The binder covers a helical face of the target, a YlbF family regulator, where hydrophobic side chains lie among polar and charged ones. It is a 63-residue minibinder with three helices.

Target sequence: MDQLHQLSGELQRNHTMLASATNFIQAQTMRKRVDELTAEQSRLMDELVELYPDAEARDRYRALSSRIEELQKQIKTSQDIQELRELEGKIESTVGEWVHHFQSMVAALMGAPPPQNA

Starting binder: MSFRRLLQALLLQYLFSKAAEFDDDDDGRLARVYRREAERAFRDWAAEDPEAEEEYEEFRRRR

Folding the sequences together gives this model.
């Protein structure tokens, strides 16, 4: 609990900083700062996942992240409209899976029951 | 702000930041994917938490 409370405080501070930078960068050239804060945010999310006791669940998180990155590369290199439609469907589904898995792992760390619509 | 609300806001901010990363790439194709997933995650959060819209709007308006 104390470890999660410390991470929550860091996430909250990072969230506030990232929100402020995002609001500025919509109009300006603060992209480098936003990229740095986004990377720190991703690092904190990875640390939360590392607290989860089940190694298989941690490996699934990393596998989904790698699959998303692979699909992004395929979309950037494809010149086939039909293939692009299929890849867009796949990456959208995979990101949704990633979001659900992340939320389930974090809920389990807080001692909340998992969502019942499994 | 509860920890659960913080994590939902953090997740939405991450998804919108990813969309912004790709705004100028591939005619906005990847940006639209991340934006749709962010909107979907927001709708799911708002359905479970009636204060989610106010918290997210306050987050969007912050300077």
């Amino acid at each position: 609990m104390d470890q999660l409370h410390q991470l929550s405080g860091e996430l909250q501070r990072n969230h506030t900083m990232l929100a402020s930078a995002t609001n500025f960068i919509q109009a300006q050239t603060m992209r480098k700062r936003v990229d740095e804060l986004t990377a720190e945010q991703s690092r904190l999310m990875d640390e939360l996942v590392e607290l989860y006791p089940d190694a298989e669940a941690r490996d699934r998180y990393r596998a989904l992240s790698s699959r998303i990155e692979e699909l992004q590369k395929q979309i950037k290199t494809s010149q086939d409209i039909q293939e692009l439609r299929e890849l867009e469907g796949k990456i959208e589904s995979t990101v949704g899976e990633w979001v659900h898995h992340f939320q389930s792992m974090v809920a389990a760390l807080m001692g909340a029951p998992p969502p019942q619509n499994a | 702000m509860s920890f659960r609300r913080l994590l939902q806001a953090l997740l939405l901010q991450y998804l919108f930041s990813k969309a912004a990363e790709f705004d100028d790439d591939d005619d906005g194709r990847l940006a639209r994917v991340y934006r749709r997933e962010a909107e979907r995650a927001f709708r799911d959060w708002a359905a479970e938490d009636p204060e989610a819209e106010e918290e997210y709007e306050e987050f969007r308006r912050r300077r």

Every structure and outcome described here is computed, and none is measured. Each mutant is built on the baseline, the best design so far, and replaces it only if predicted to bind better. All changes are in the binder.

## Mutant 1

The first changes are E21K/R63Q. E21 has no stable contact, while terminal R63 makes a backbone hydrogen bond to target S20. Where both are made, predicted affinity climbs, giving a new baseline. K21 meets target D35, and Q63 rests on target A19. A positive charge plausibly suits the aspartate better than a negative one, though neither change is isolated.

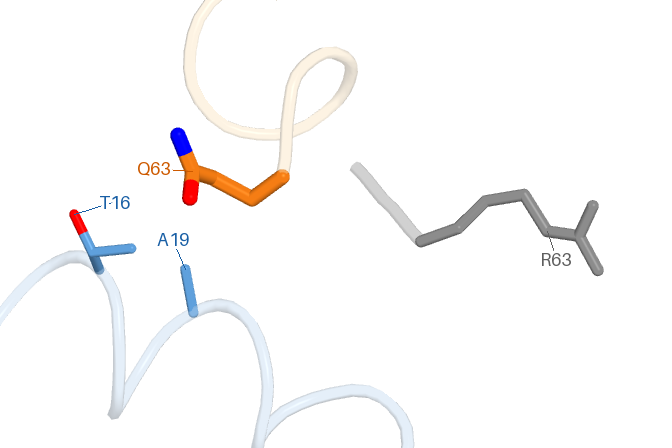
R63Q near target T16 and A19, with the old side chain gray, the new one orange and target residues blue. In every panel, a dashed line is a polar contact in that particular model; only those that persist from model to model count as bonds in the text.

## Mutant 2

L6M/F59M alters L6, which lies against target L11, Q12 and H15, and F59, which also touches that histidine. Relative to the baseline, this mutant probably binds about the same, and it is not kept. Both positions lose H15, but M6 retains the other partners, suggesting that a flexible hydrophobic chain can replace leucine here.

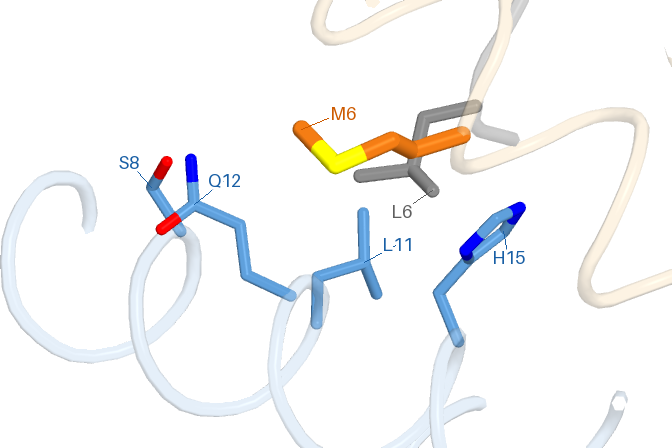
L6M beside target S8, L11, Q12 and H15.

## Mutant 3

L6P/R29Y replaces the same leucine and R29, which touches target L84 and forms a salt bridge with target E88. The prediction is a large regression from the baseline. P6 only grazes target H5, and Y29 meets E88 without the charge pairing. Proline lacks an amide hydrogen and may also distort the first helix.

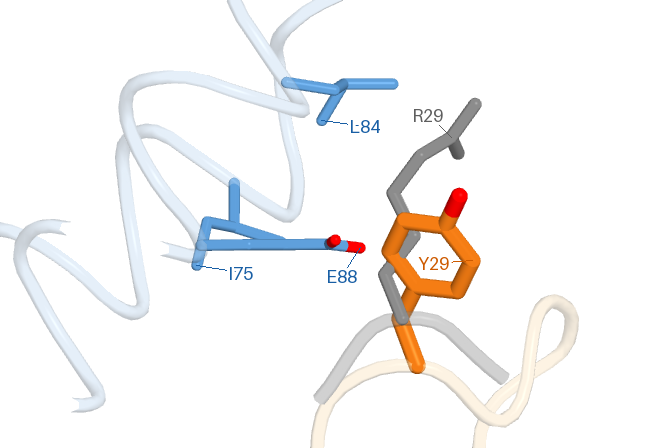
R29Y with target I75, L84 and E88.

## Mutant 4

In R4K/Q8M/L11V/Q63A, the most enclosed residue changed is binder L11, among target M45, W98, V99, F102 and Q103. R4 brushes target M110, Q8 hydrogen-bonds to Q103, and Q63 touches target A19. Predicted affinity afterwards stands below that of the baseline. V11 no longer reaches M45 or W98, M8 forfeits the hydrogen bond, and K4 and A63 lack steady partners. Valine may underfill this hydrophobic site.

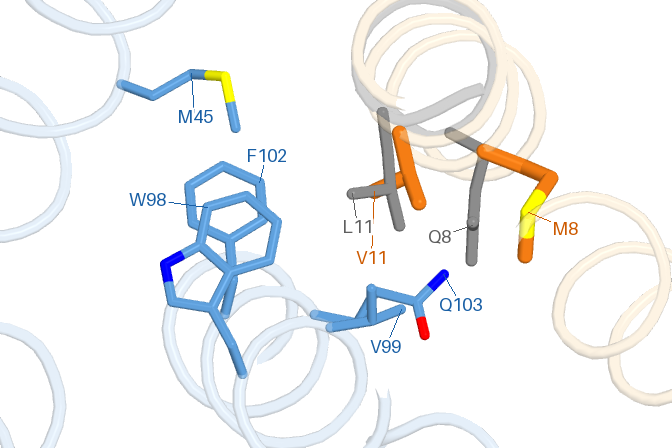
L11V and Q8M with target M45, W98, V99, F102 and Q103.

## Mutant 5

L6Y/F59T returns to L6, against target L11, Q12 and H15, and F59, beside H15. With these changes, modelled affinity falls steeply. Y6 keeps its partners and adds hydrogen bonds to the target backbone, while T59 only skims target N23. Binder F3 and L7 lose hydrophobic contacts, so the bulky ring may displace its neighbours.

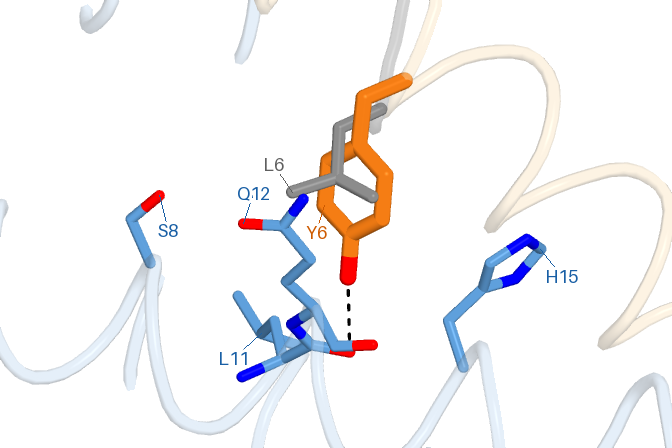
L6Y among target S8, L11, Q12 and H15.

## Mutant 6

Q13K/K18M changes Q13, lying on target H15 and L18, and K18, lying on target T38. This mutant is predicted to bind better than the baseline and takes its place. K13 keeps L18 and hydrogen-bonds to both the backbone and side chain of H15, while M18 stays on T38. Lysine's long chain and donor tip seem well matched here, although methionine may also help by removing a charge from the interface.

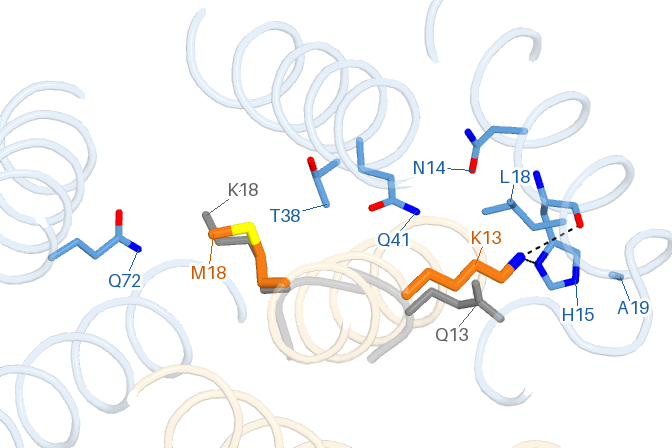
Q13K and K18M near target H15, L18 and T38.

## Mutant 7

Y14K/A41G replaces Y14, set against target Q41, M45 and W98, and A41, which brushes target V99 and Q103. The computed result is a severe regression. K14 keeps those partners and hydrogen-bonds to target S42, while G41 loses contact. Its own contacts do not explain the fall, but lysine may bring charge into hydrophobic surroundings, and glycine may loosen the second helix.

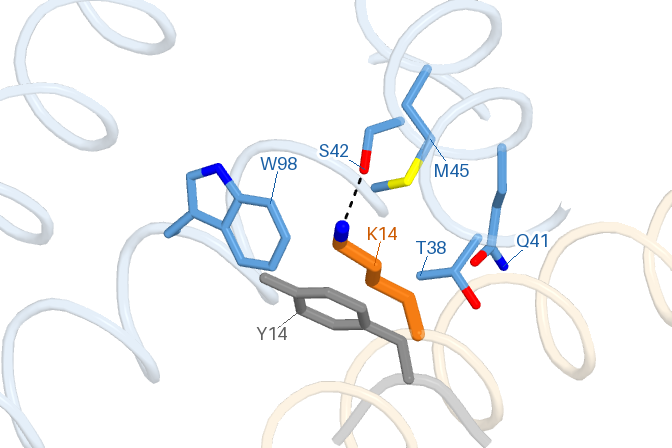
Y14K with target Q41, S42, M45 and W98.

## Mutant 8

L10E/R32Q alters L10, nestled among target L11, Q41, L44 and M45, and R32, at the edge of target E88. Expected affinity then stands far below the baseline's. E10 hydrogen-bonds to Q41 but gives up the hydrophobic packing, Q32 has no steady partner, and the binder shifts. Burying a carboxylate in this patch is probably costly.

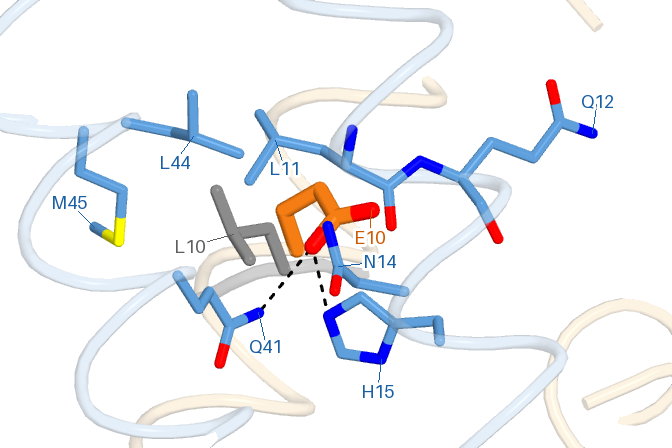
L10E near target L11, Q41, L44 and M45.

## Mutant 9

L11I/L15E changes binder L11, on target W98, F102 and Q103, and L15, on target V99. Where both are made, predicted affinity drops sharply. The binder moves, I11 trades W98 for V99, and E15 only grazes target V95 and V99. An acid likely suits these valines poorly, and isoleucine, branched near the backbone like valine, also misses the tryptophan.

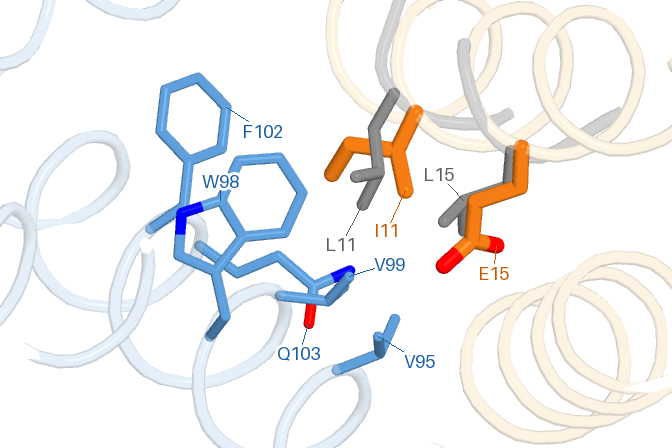
L11I and L15E with target V95, W98, V99, F102 and Q103.

## Mutant 10

R4F/Y14I/K21Q/L30T spans two helices. On the target, R4 touches M110; Y14 touches Q41, M45 and W98; K21 touches V34; and L30 touches Q72, I75 and I91. Relative to the baseline, the mutant probably binds much worse. In a shifted pose, F4 moves to target A107, I14 loses W98, and Q21 and T30 make only glancing contact. Smaller side chains at 14 and 30 may leave gaps.

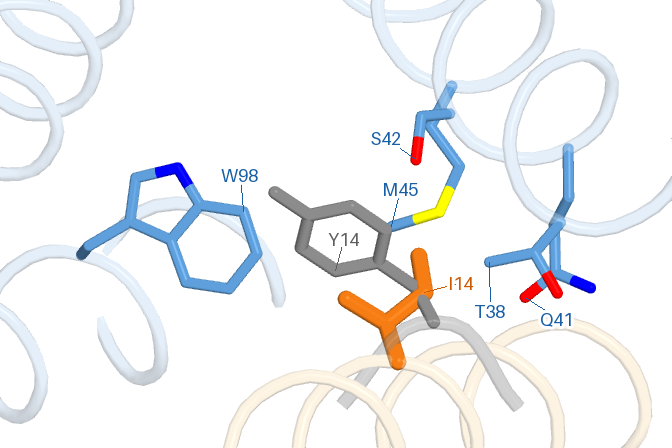
Y14I with target Q41, M45 and W98.

## Mutant 11

K13I/Y14L replaces K13, hydrogen-bonded to target H15, and Y14, against target Q41, M45 and W98. The models show a large step back from the baseline. I13 retains only target L18, and L14 loses W98, as isoleucine did. Hydrophobicity alone apparently replaces neither the lysine's hydrogen bonds nor the tyrosine's broad ring.

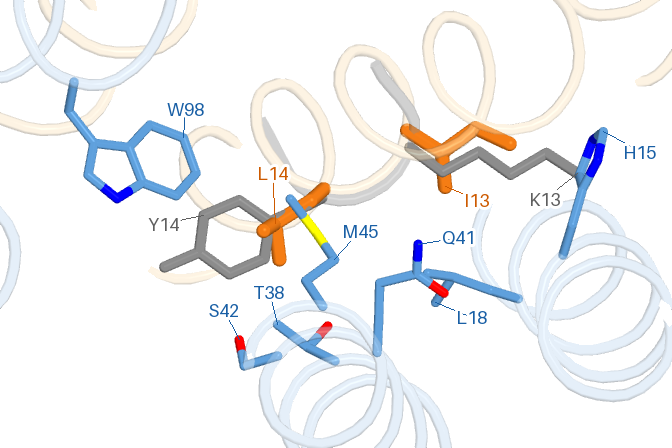
Y14L and K13I with target H15, L18, M45 and W98.

## Mutant 12

K13H/R62I changes the lysine bonded to target H15 and R62, which skims target T22 and Q26. Predicted affinity afterwards lies below the baseline's. H13 still hydrogen-bonds to the H15 side chain but loses its backbone and target L18, while I62 brushes target A19. Histidine may be too short and rigid to span the site.

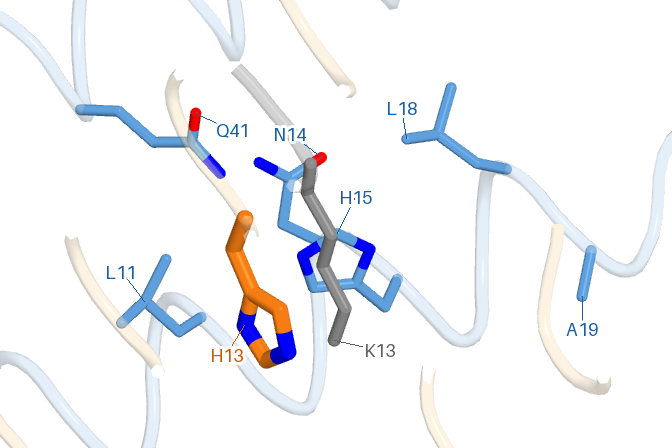
K13H near target N14, H15, L18 and A19.

## Mutant 13

L7H/K13H pairs that change with one at binder L7, which lies among target L11, L48 and V106. With both, modelled affinity slips. H13 rests on target H15 without hydrogen bonds, and H7 exchanges L11 for target M110. The repeated decline is consistent with a preference for lysine at 13, though a polar ring at 7 may contribute.

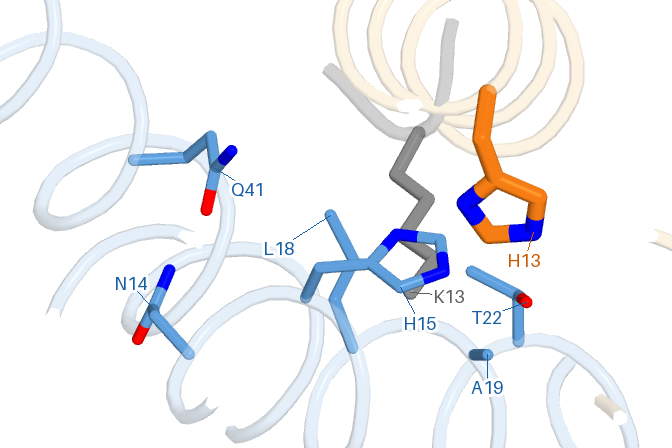
K13H with target H15, L18 and T22.

## Mutant 14

K21L/R29Q alters K21, on target V34, and R29, on target L84 and E88. This mutant probably binds far more weakly than the baseline. L21 touches V34 and target D35, and Q29 adds hydrogen bonds to E88 and the L84 backbone, although binder D26 loses target I75 and K76. The new contacts do not explain the decline. Removing positive charges beside acidic residues may.

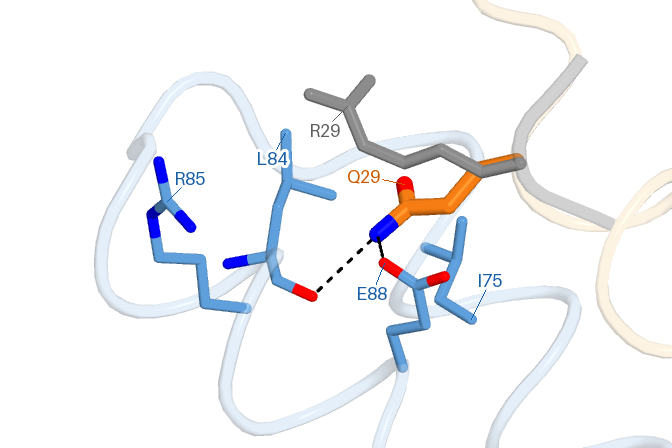
R29Q with target L84, R85 and E88.

## Mutant 15

In F3L/D24R/D26G/R40K, F3 starts among target L4, L7, S8, L11, L48 and M110. D24 grazes target R31, loop residue D26 touches target I75 and K76, and R40 brushes target G96. The prediction is an improvement, and the mutant becomes the baseline.

L3 keeps L4, S8 and M110, G26 loses contact, and K40 skims target E92. R24 lies along R31 and target V34, hydrogen-bonds to the R31 backbone and forms a salt bridge with target D35. Binder K21 now pairs with D35 too, and R29 with target E88. Better charge matching is a plausible cause, but no change is tested alone.

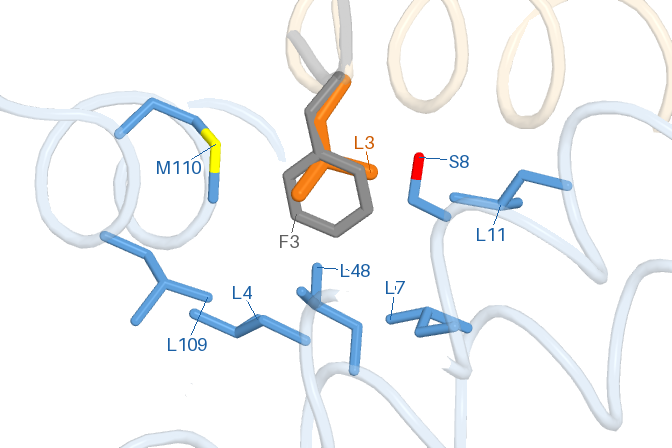
F3L with target L4, S8, L11, L48 and M110.

## Mutant 16

L6K/L7F/K13L/F22L changes four first-helix residues. On the target, L6 touches L11, Q12 and H15; L7 touches L11, L48 and V106; K13 bonds to H15; and F22 touches Q72 and K76. Computed affinity afterwards stands below the baseline's. F7 keeps its partners and adds target M110, but K6 makes only light contact, L13 lacks hydrogen bonds and L22 disengages. These losses probably outweigh any gain.

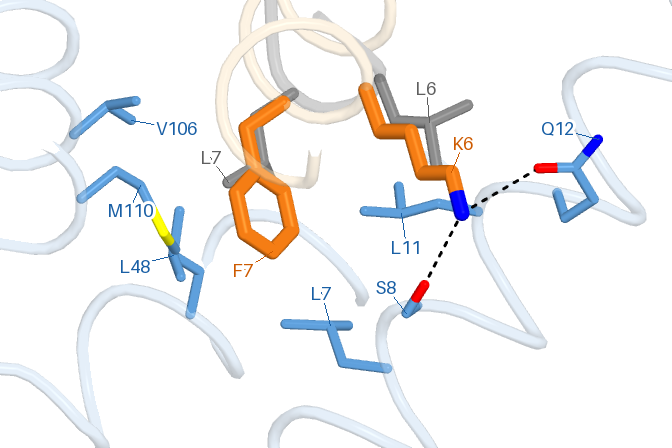
L7F and L6K with target L11, Q12, L48, V106 and M110.

## Mutant 17

L6K/L15I replaces L6, against target L11, Q12 and H15, and L15, against target V99. Where both are made, predicted affinity falls a long way. K6 has no stable contact, I15 moves to target W98, and binder L7 loses target L11 and L48. Lysine again seems a poor substitute at 6, and isoleucine's branching may disturb the helix's seating.

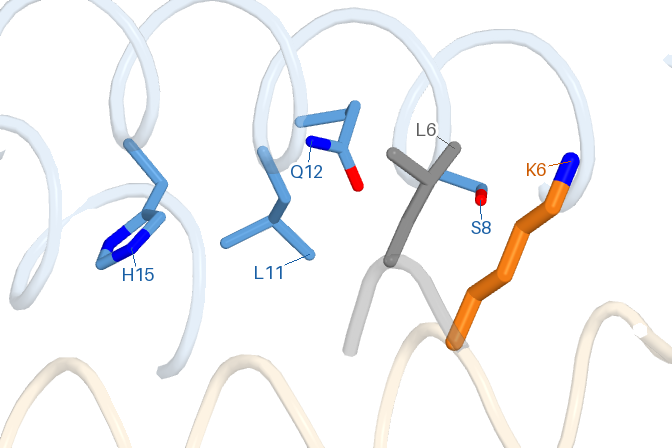
L6K beside target S8, L11, Q12 and H15.

## The resulting design

Mutant 15 is the best overall, carrying F3L/Q13K/K18M/E21K/D24R/D26G/R40K/R63Q. It is predicted to bind far better than the starting binder, with a confidently modelled interface.

Final binder: MSLRRLLQALLLKYLFSMAAKFDRDGDGRLARVYRREAEKAFRDWAAEDPEAEEEYEEFRRRQ

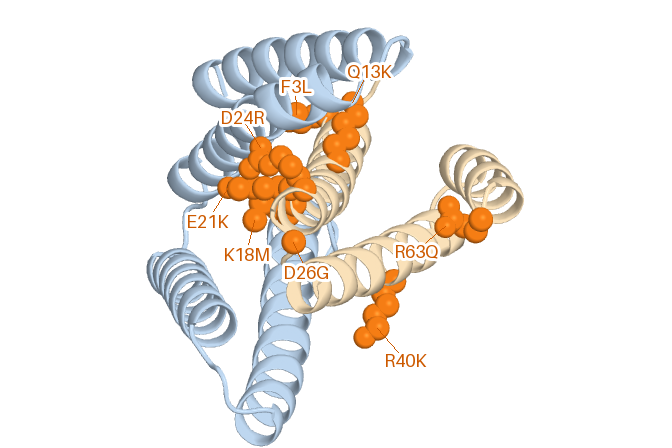
The final complex, with the target pale blue, the binder pale orange and side chains that differ from the start as orange spheres.

The predictions favor a hydrophobic face on the binder's first helix. Leucines at 6, 7 and 10 cover the region around target L11, with methionine tolerated at 6. Leucines at 11 and 15 and tyrosine at 14 cover target M45, W98, V99 and F102. Binder F22 and L30 extend the interface toward target Q72, I75 and K76.

Around this core, the models favor long, positive side chains: lysine at 13 for target H15, lysine at 21 and arginine at 24 for target D35, and arginine at 29 for target E88. They disfavor charges on the hydrophobic face, proline or tyrosine at 6, beta-branched residues at 11 and 15, and aliphatic replacements for Y14. Because the changes came in groups, each of these preferences remains an inference.